# Side-chain swaps in an antibody Fv against an EVE domain protein

The target is an EVE domain-containing protein from Burkholderiales, and the sequence used may represent one domain of it. The site spans strand and loop segments and part of a neighbouring helix.

Target sequence: MSQPTRFWRFSYDTEADVQRMVSEGTLLPATLGLRSQKYDPDDCVARRVRTGDGVFLAKYDPDLGVGTIVAIGVFQNQKPANRVSWKSMRKTVSPNPQGGVPPWRERCFLFEGTRAEAYNFAADFQIHFPGV

Starting Fv, heavy and light variable domains: VH: DVQLQESGPSLVKPSQTLSLTCSVTGDSIIGKLNSWIRKFPGNRLEYMGYVLSETDIFYNPSLKSRISITRDTSKNQYYLDLNSVTTEDTATYYCANVILSYWGQGTLVTVSA VL: DIVLTQSPATLSVTPGNSVSLSCRASQSIYDLLHWYQQKSHESPRLLIKYASTLMSGIPSRFRGRGRGTRFRLSINSVETEDFGMYFCQQFYTLPPTFGGGTKLEIK

The predicted pose of the binder on its target:
Amino acid sequence: MSQPTRFWRFSYDTEADVQRMVSEGTLLPATLGLRSQKYDPDDCVARRVRTGDGVFLAKYDPDLGVGTIVAIGVFQNQKPANRVSWKSMRKTVSPNPQGGVPPWRERCFLFEGTRAEAYNFAADFQIHFPGV
Amino acid sequence: DVQLQESGPSLVKPSQTLSLTCSVTGDSIIGKLNSWIRKFPGNRLEYMGYVLSETDIFYNPSLKSRISITRDTSKNQYYLDLNSVTTEDTATYYCANVILSYWGQGTLVTVSA
Amino acid sequence: DIVLTQSPATLSVTPGNSVSLSCRASQSIYDLLHWYQQKSHESPRLLIKYASTLMSGIPSRFRGRGRGTRFRLSINSVETEDFGMYFCQQFYTLPPTFGGGTKLEIK
């Protein structure tokens, strides 16, 4: 019904982990990537992600200098096991519209407001989760 | 081996459009920050912009009303158009990609009457 | 725009000696700074990405370090092939910008 206005990016360890998360409808914290308490994926999922938030599985490719999105979803609930309505996608984005590369190097990050608008994430959700 | 090669005119008259082609071999331009950079006399480098996809393009604000960067994935080429050139646009133009790991050899474009 | 200030503008050195080139950013750019070499009549060549990661095929006498606003490129025991221009470049935010360059020349 309502389109997301908050868009989470969660990193992932392997393509196999992505396939498992998408097939099972779950969100599993990545173990690889920048370790900071501010952007700890366990904490993000436990306290900060809300029902109806948009979620991407995506990470920065340091060799190509781009972000790669491999799944798009809508967060359902934390119980019993971090439910997400996933769809597979593959999209390459420049990480440098507002916010630059650092948000993409974190294991999770919340894009909202002008930063989310710069990526036009709402358009991606309209394509994959149309309101009817 | 990845190779980039610029092609286009070496002399352009003021007020005309400068059009260059970057031909890429050895890798695809898809998913790359396909960039144009120029070097002015006096060794000043300017990042002009990139095309990543048809919906993810950047133009340096110093040029945005005059610049267009496009691509043709079937030819594995991308293009620079710079409108309304002046003598201040005289520079060596480079195409480059992959965090500027691969550069063409450069083409000197002189703008003069 | 983020300004990158390189110093010195020119550095004269006898081969065999070591040098250090400076690049300073007008604001923090984390480690999102890259170093290029450009010899006469050649295209720029990426030496170091992300402040300190040496590109494949670049001699180990080159080292980069720094984070935030202050960055250095060191060349241990300069060889004659090392003479030319050196540029730093940030890709932290758009537009990407380059420093003004340091010319490394024979003394």

On the target, the site comprises strand residues Y60, G65, V66, T92 and V93, loops P62–L64, S94–Q98 and G100, and helical V101, P102 and R105. Numbering runs sequentially along each chain. Antibody residues are marked heavy or light, and unmarked residues belong to the target.

Every structure and outcome here is a model's prediction of the interface, and none comes from the bench. Each candidate is built from and compared with the parent sequence, the best design up to that point.

## Light Y50→V

Light Y50, in CDR-L2, lies against target Y60 and P62, hydrogen bonding to Y60 and the P62 backbone. Valine is predicted to weaken binding greatly. The model finds no reliable placement for the antibody, probably because a short aliphatic side chain replaces neither the ring nor its hydroxyl.

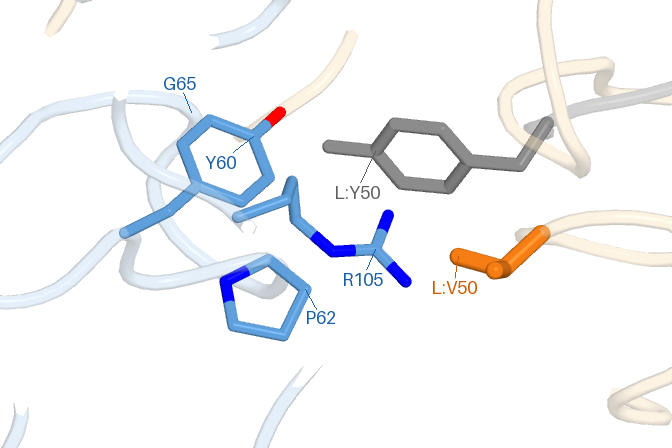
Light Y50→V near Y60, P62, G65 and R105, with the old side chain gray, the new one orange and target residues blue. In every panel, a dashed line is a polar contact in that particular model; a bond that most other predictions lack is treated as absent in the text.

## Light Y30→Q and light L94→A

Light Y30 in CDR-L1 rests on target P102, and light L94 in CDR-L3 rests on N96. This candidate is predicted to bind better and becomes the parent sequence. Light Q30 hydrogen bonds to R105, while light A94 meets P97. Heavy D56 adds a hydrogen bond to S94, and light Y92 gains a main-chain bond with V101. An amide suits arginine, and alanine may let the loop settle closer, but either swap could account for the gain.

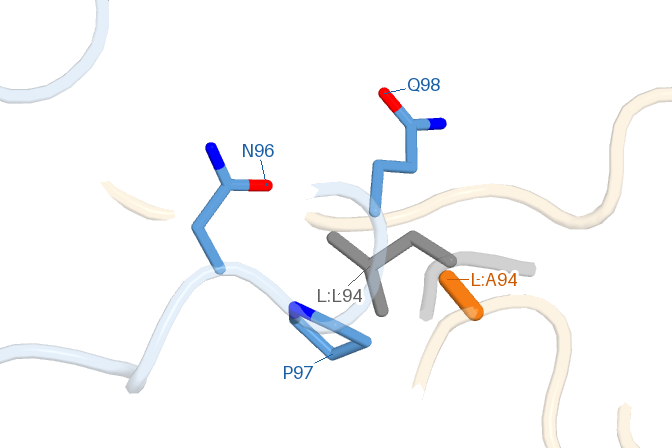
Light L94→A beside target N96, P97 and Q98.

## Light A94→L

Light A94 touches target P97, and this swap restores the original leucine. The candidate comes out behind in the prediction, so alanine stays. Leucine also reaches P97, and the contacts do not explain the difference. The reversal does suggest that the smaller residue contributed to the preceding gain.

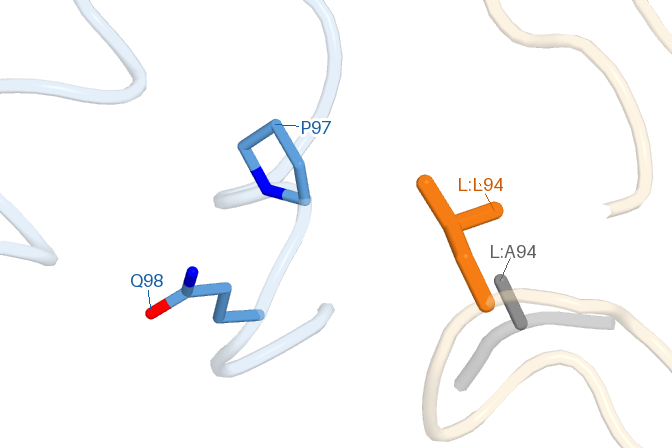
Light A94→L beside target P97 and Q98.

## Heavy Y50→F and light P96→Y

Heavy Y50 in CDR-H2 hydrogen bonds to target S94 and leans on S94 and P97. Light P96 in CDR-L3 has no consistent contact. Together the swaps are predicted to strengthen binding, and both are carried forward. Heavy F50 stays against S94, light Y96 grazes P95, and light Q30 now contacts P102. The lost hydroxyl seems dispensable here, although neither swap can be credited separately.

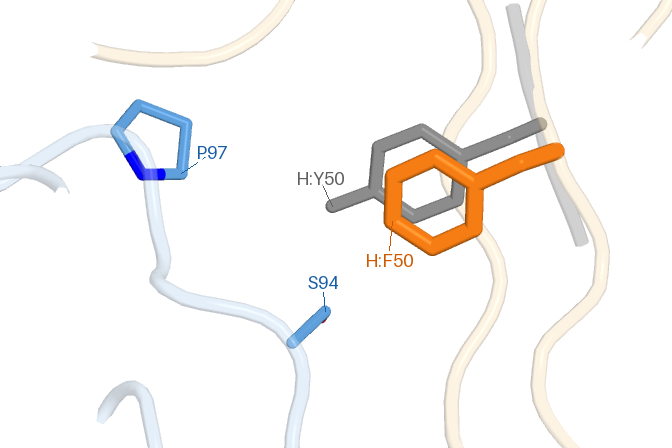
Heavy Y50→F with target S94 and P97.

## Heavy G31→S and heavy F50→M

Heavy G31 in CDR-H1 brushes target L64 and T92, and heavy F50 lies against S94. By the model, this candidate is less likely to bind, and it is dropped. Heavy S31 hydrogen bonds to T92, but heavy M50 contacts N96 instead of S94, and heavy L52 leaves V66. Losing either the rigid ring or glycine's backbone freedom might outweigh the new bond.

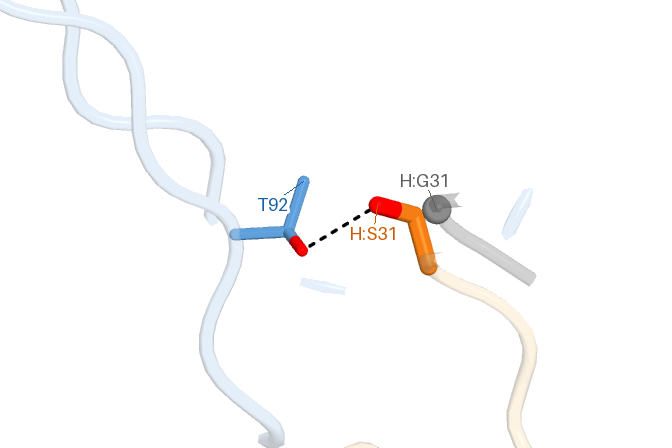
Heavy G31→S next to target T92.

## Light Q30→R

Light Q30 touches target P102 and hydrogen bonds to R105. With arginine, the antibody is predicted to bind much worse, so glutamine remains. The binding pose changes, and light R30 forms a salt bridge with D17, outside the original site. Repulsion from R105 plausibly disfavors the earlier arrangement.

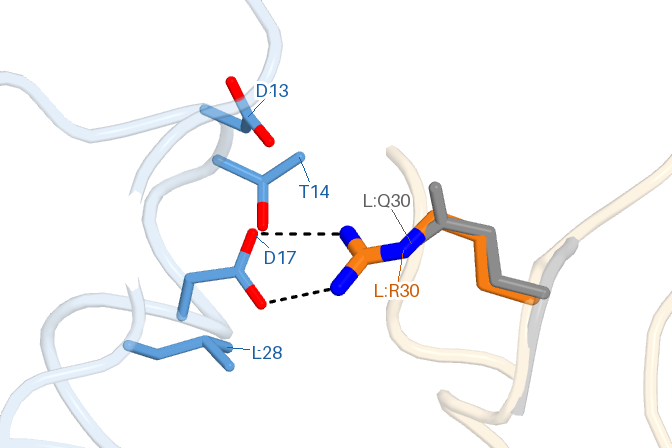
Light Q30→R with target D13, T14, D17 and L28, the old binder superposed on the new pose.

## Heavy L100→W and light Q30→L

Heavy L100 in CDR-H3 contacts target D63, while light Q30 engages P102 and R105. The pair is predicted to weaken binding and is not kept. Heavy W100 finds no lasting contact, and light L30 only skims L34 and P102. Leucine cannot accept a hydrogen bond from R105, though the bulky tryptophan may share responsibility.

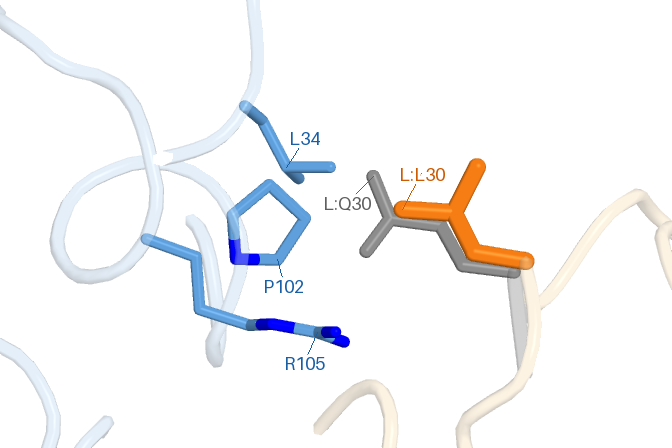
Light Q30→L among target L34, P102 and R105.

## Heavy V98→G

Heavy V98 in CDR-H3 touched target L64 at the start but has no persistent contact in the parent sequence. Glycine comes out ahead in the prediction and is adopted. Heavy G98 lightly touches D63 and L64, light T93 gains contact with P97, and heavy I99 eases away from L64. Removing a branched side chain may let CDR-H3 relax and the other loops seat better.

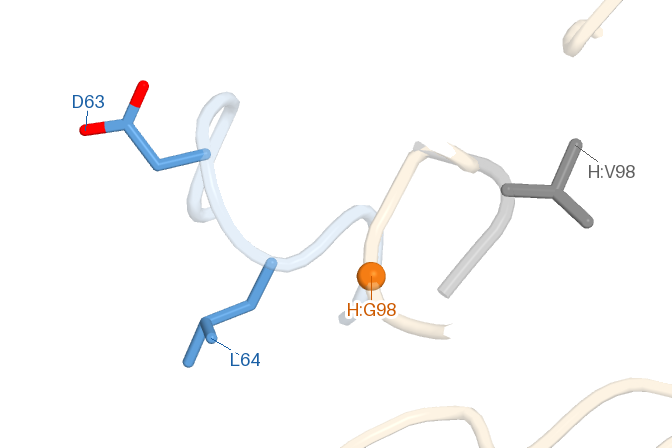
Heavy V98→G near target D63 and L64, the old binder superposed on the new pose.

## Heavy I99→L and light D31→E

Heavy I99 in CDR-H3 skims target P62 through G65, and light D31 in CDR-L1 forms a salt bridge with R105. This candidate is far less likely to bind, by the model, and the parent sequence stands. Heavy L99 rests on D63, and light E31 keeps the bridge. However, heavy F58 loses P97, light Q30 loses P102, and light Y50 no longer lies against Y60. Small changes in branching and length appear to unsettle the wider interface.

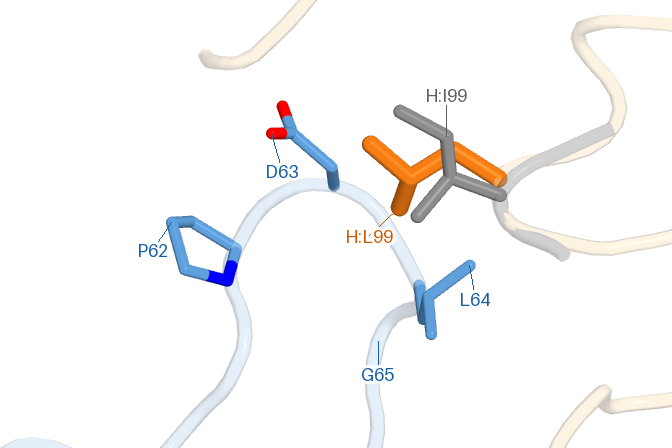
Heavy I99→L along target P62, D63, L64 and G65.

## Light Y92→V

Light Y92 in CDR-L3 contacts target P102 and shares a main-chain hydrogen bond with V101. Predicted binding is essentially unchanged with valine, and tyrosine is retained. Light V92 preserves both interactions, suggesting that this position works through its backbone and a modest nonpolar surface.

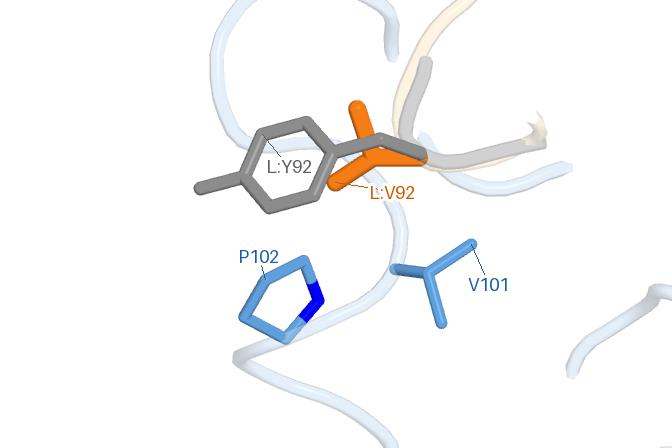
Light Y92→V beside target V101 and P102.

## Heavy D56→N

Heavy D56 in CDR-H2 sits against target S94, hydrogen bonding to its side chain and backbone. The amide version is predicted to bind worse and is set aside. Heavy N56 merely brushes V93 and S94. Light A94 gains contact with N96, but heavy F58 and light T93 lose P97. A carboxylate probably accepts bonds from the serine hydroxyl and backbone NH better than an amide does.

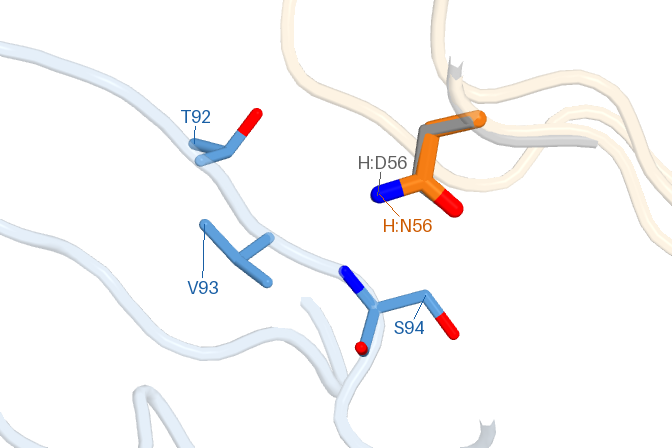
Heavy D56→N near target T92, V93 and S94.

## Heavy G31→N and light Y96→K

Heavy G31 now hydrogen bonds through its backbone to target T92, and light Y96 grazes P95. These swaps leave the candidate behind in the prediction, and neither is kept. Heavy N31 bonds to T92, while light K96 has no stable target partner. The hydrogen bonds from light Q30 to R105 and light Y92 to V101 disappear. Either swap might shift the light chain enough to break them.

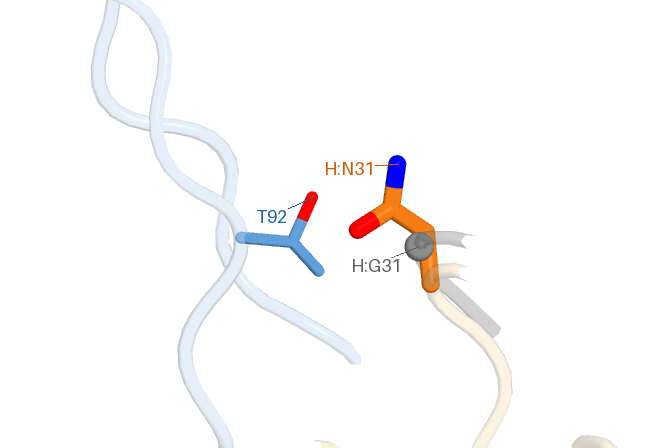
Heavy G31→N next to target T92.

## Heavy I99→N and light K49→N

Heavy I99 lies loosely along target P62 through G65, and framework residue light K49 forms a salt bridge with D63. The prediction is for much weaker binding, so the parent sequence is unchanged. No trustworthy pose emerges. Removing both a nonpolar surface and a complementary charge probably leaves this loop poorly held, though their shares are unknown.

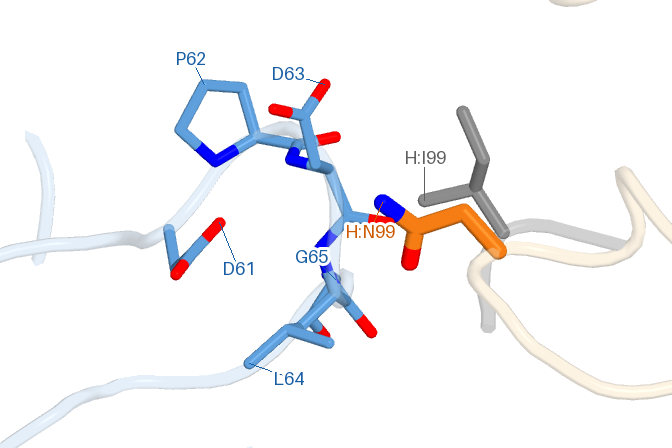
Heavy I99→N with target D61 through G65, the variant superposed on the earlier design's pose.

## Light D31→E

Light D31, the salt-bridge partner of target R105, is now swapped alone. Glutamate is predicted to weaken binding, and aspartate stays. The bridge survives and heavy L33 gains G65, but light T93 no longer rests on P97, so the extra length may alter the spacing. The larger drop when heavy I99→L accompanied this swap suggests that leucine carried its own cost.

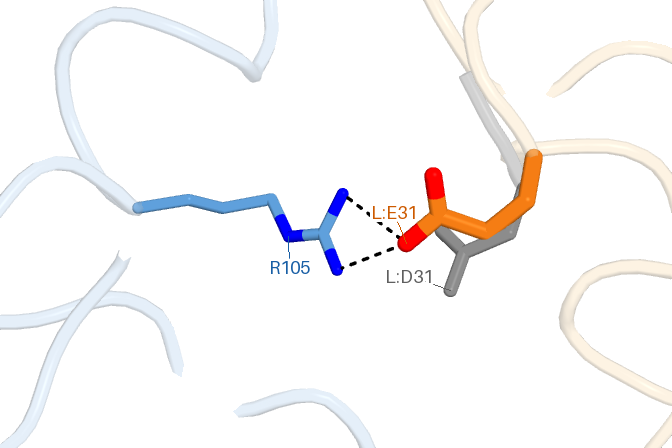
Light D31→E facing target R105.

## Heavy G31→S and light Q30→L

Heavy G31 makes its backbone bond to target T92, and light Q30 engages P102 and R105. The model rates this combination less likely to bind, and it is discarded. Heavy S31 touches T92 without a hydrogen bond, light L30 retains only faint contact with P102, and light T93 slips off P97. The lost polar interactions are a plausible cause, but neither swap has been tested alone.

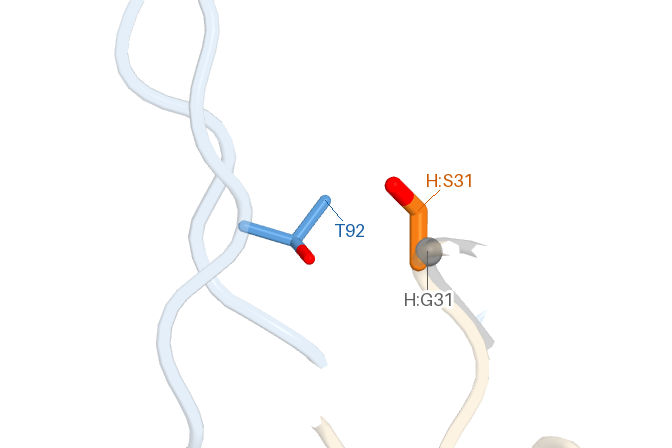
Heavy G31→S beside target T92.

## Heavy D56→F and light Y50→F

Heavy D56 hydrogen bonds to target S94, and light Y50 to Y60 and the P62 backbone. With phenylalanine at both positions, the candidate falls far behind in the prediction and is rejected. The pose shifts, placing heavy F56 against T68, R90, K91 and T92, and light F50 against P97. Neither side chain can make the former hydrogen bonds, which probably held the antibody in register.

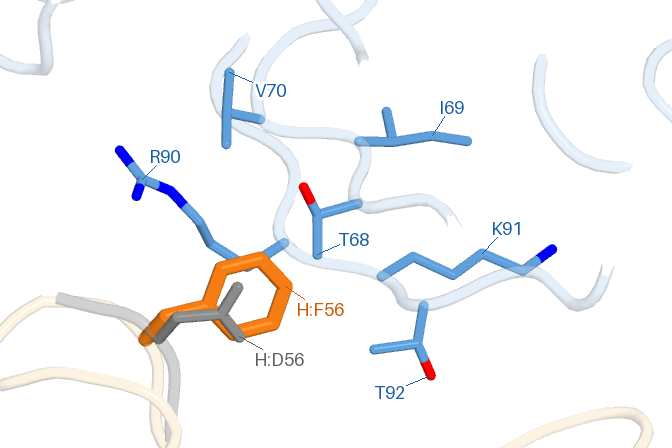
Heavy D56→F with target T68, I69, V70, R90, K91 and T92, the old binder superposed on the new pose.

## Heavy L52→M and light L32→I

Heavy L52 in CDR-H2 covers target V66, T92, V93 and S94, while light L32 in CDR-L1 meets V101 and R105. The candidate is predicted to bind worse, and both leucines remain. The new residues keep the same partners, although light T93 no longer rests on P97. The contacts offer little explanation.

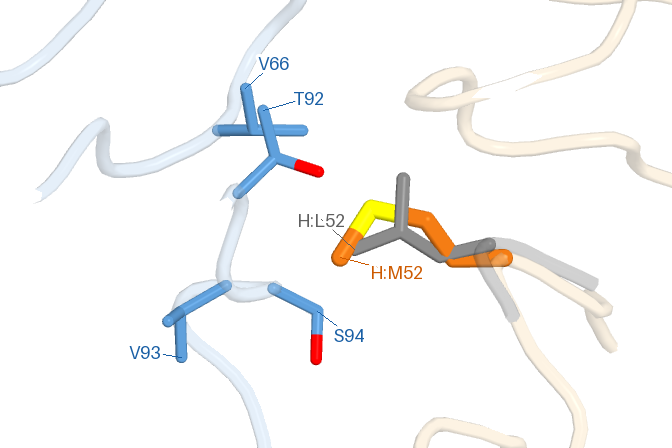
Heavy L52→M against target V66, T92, V93 and S94.

## The resulting design

The best design carries heavy Y50→F and V98→G with light Y30→Q, L94→A and P96→Y. It is predicted to bind far better than the starting Fv, and its interface is modelled with confidence.

Final sequence: VH: DVQLQESGPSLVKPSQTLSLTCSVTGDSIIGKLNSWIRKFPGNRLEYMGFVLSETDIFYNPSLKSRISITRDTSKNQYYLDLNSVTTEDTATYYCANGILSYWGQGTLVTVSA VL: DIVLTQSPATLSVTPGNSVSLSCRASQSIQDLLHWYQQKSHESPRLLIKYASTLMSGIPSRFRGRGRGTRFRLSINSVETEDFGMYFCQQFYTAPYTFGGGTKLEIK

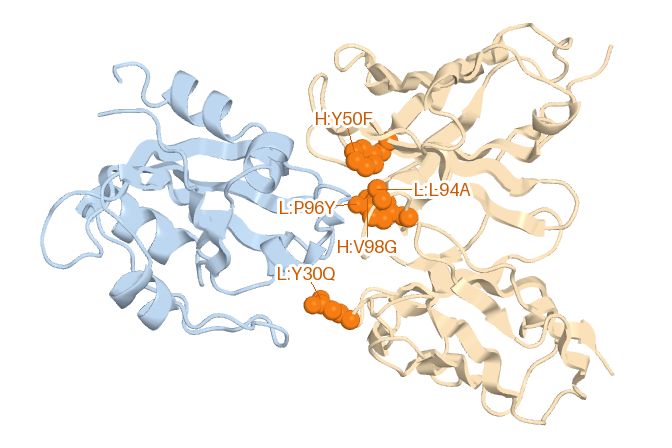
The final complex, with the target pale blue, the binder pale orange and side chains that differ from the start as orange spheres.

## What the target wants from a binder

The predictions favor matched polar partners across the site. Target Y60 and P62 suit the ring and hydroxyl of light Y50, with light K49 nearby to pair with D63. S94 suits the carboxylate of heavy D56. R105 suits a short acid at light 31 and a neutral amide at light 30.

Nonpolar contacts complete the modelled interface: heavy L33 and L52 at V66, heavy F50 at S94, heavy F58 and light T93 at P97, and light L32 at V101. Small residues are favored at heavy 98 and light 94, and light 92 tolerates valine. Heavy G31 and I99 are worth keeping, although their replacements were only tested in pairs.

The predictions argue against a positive charge facing R105, a longer acid at light 31, and removal of the hydrogen-bonding groups at light 50 or heavy 56. Even conservative swaps that keep their local contacts can lower predicted binding.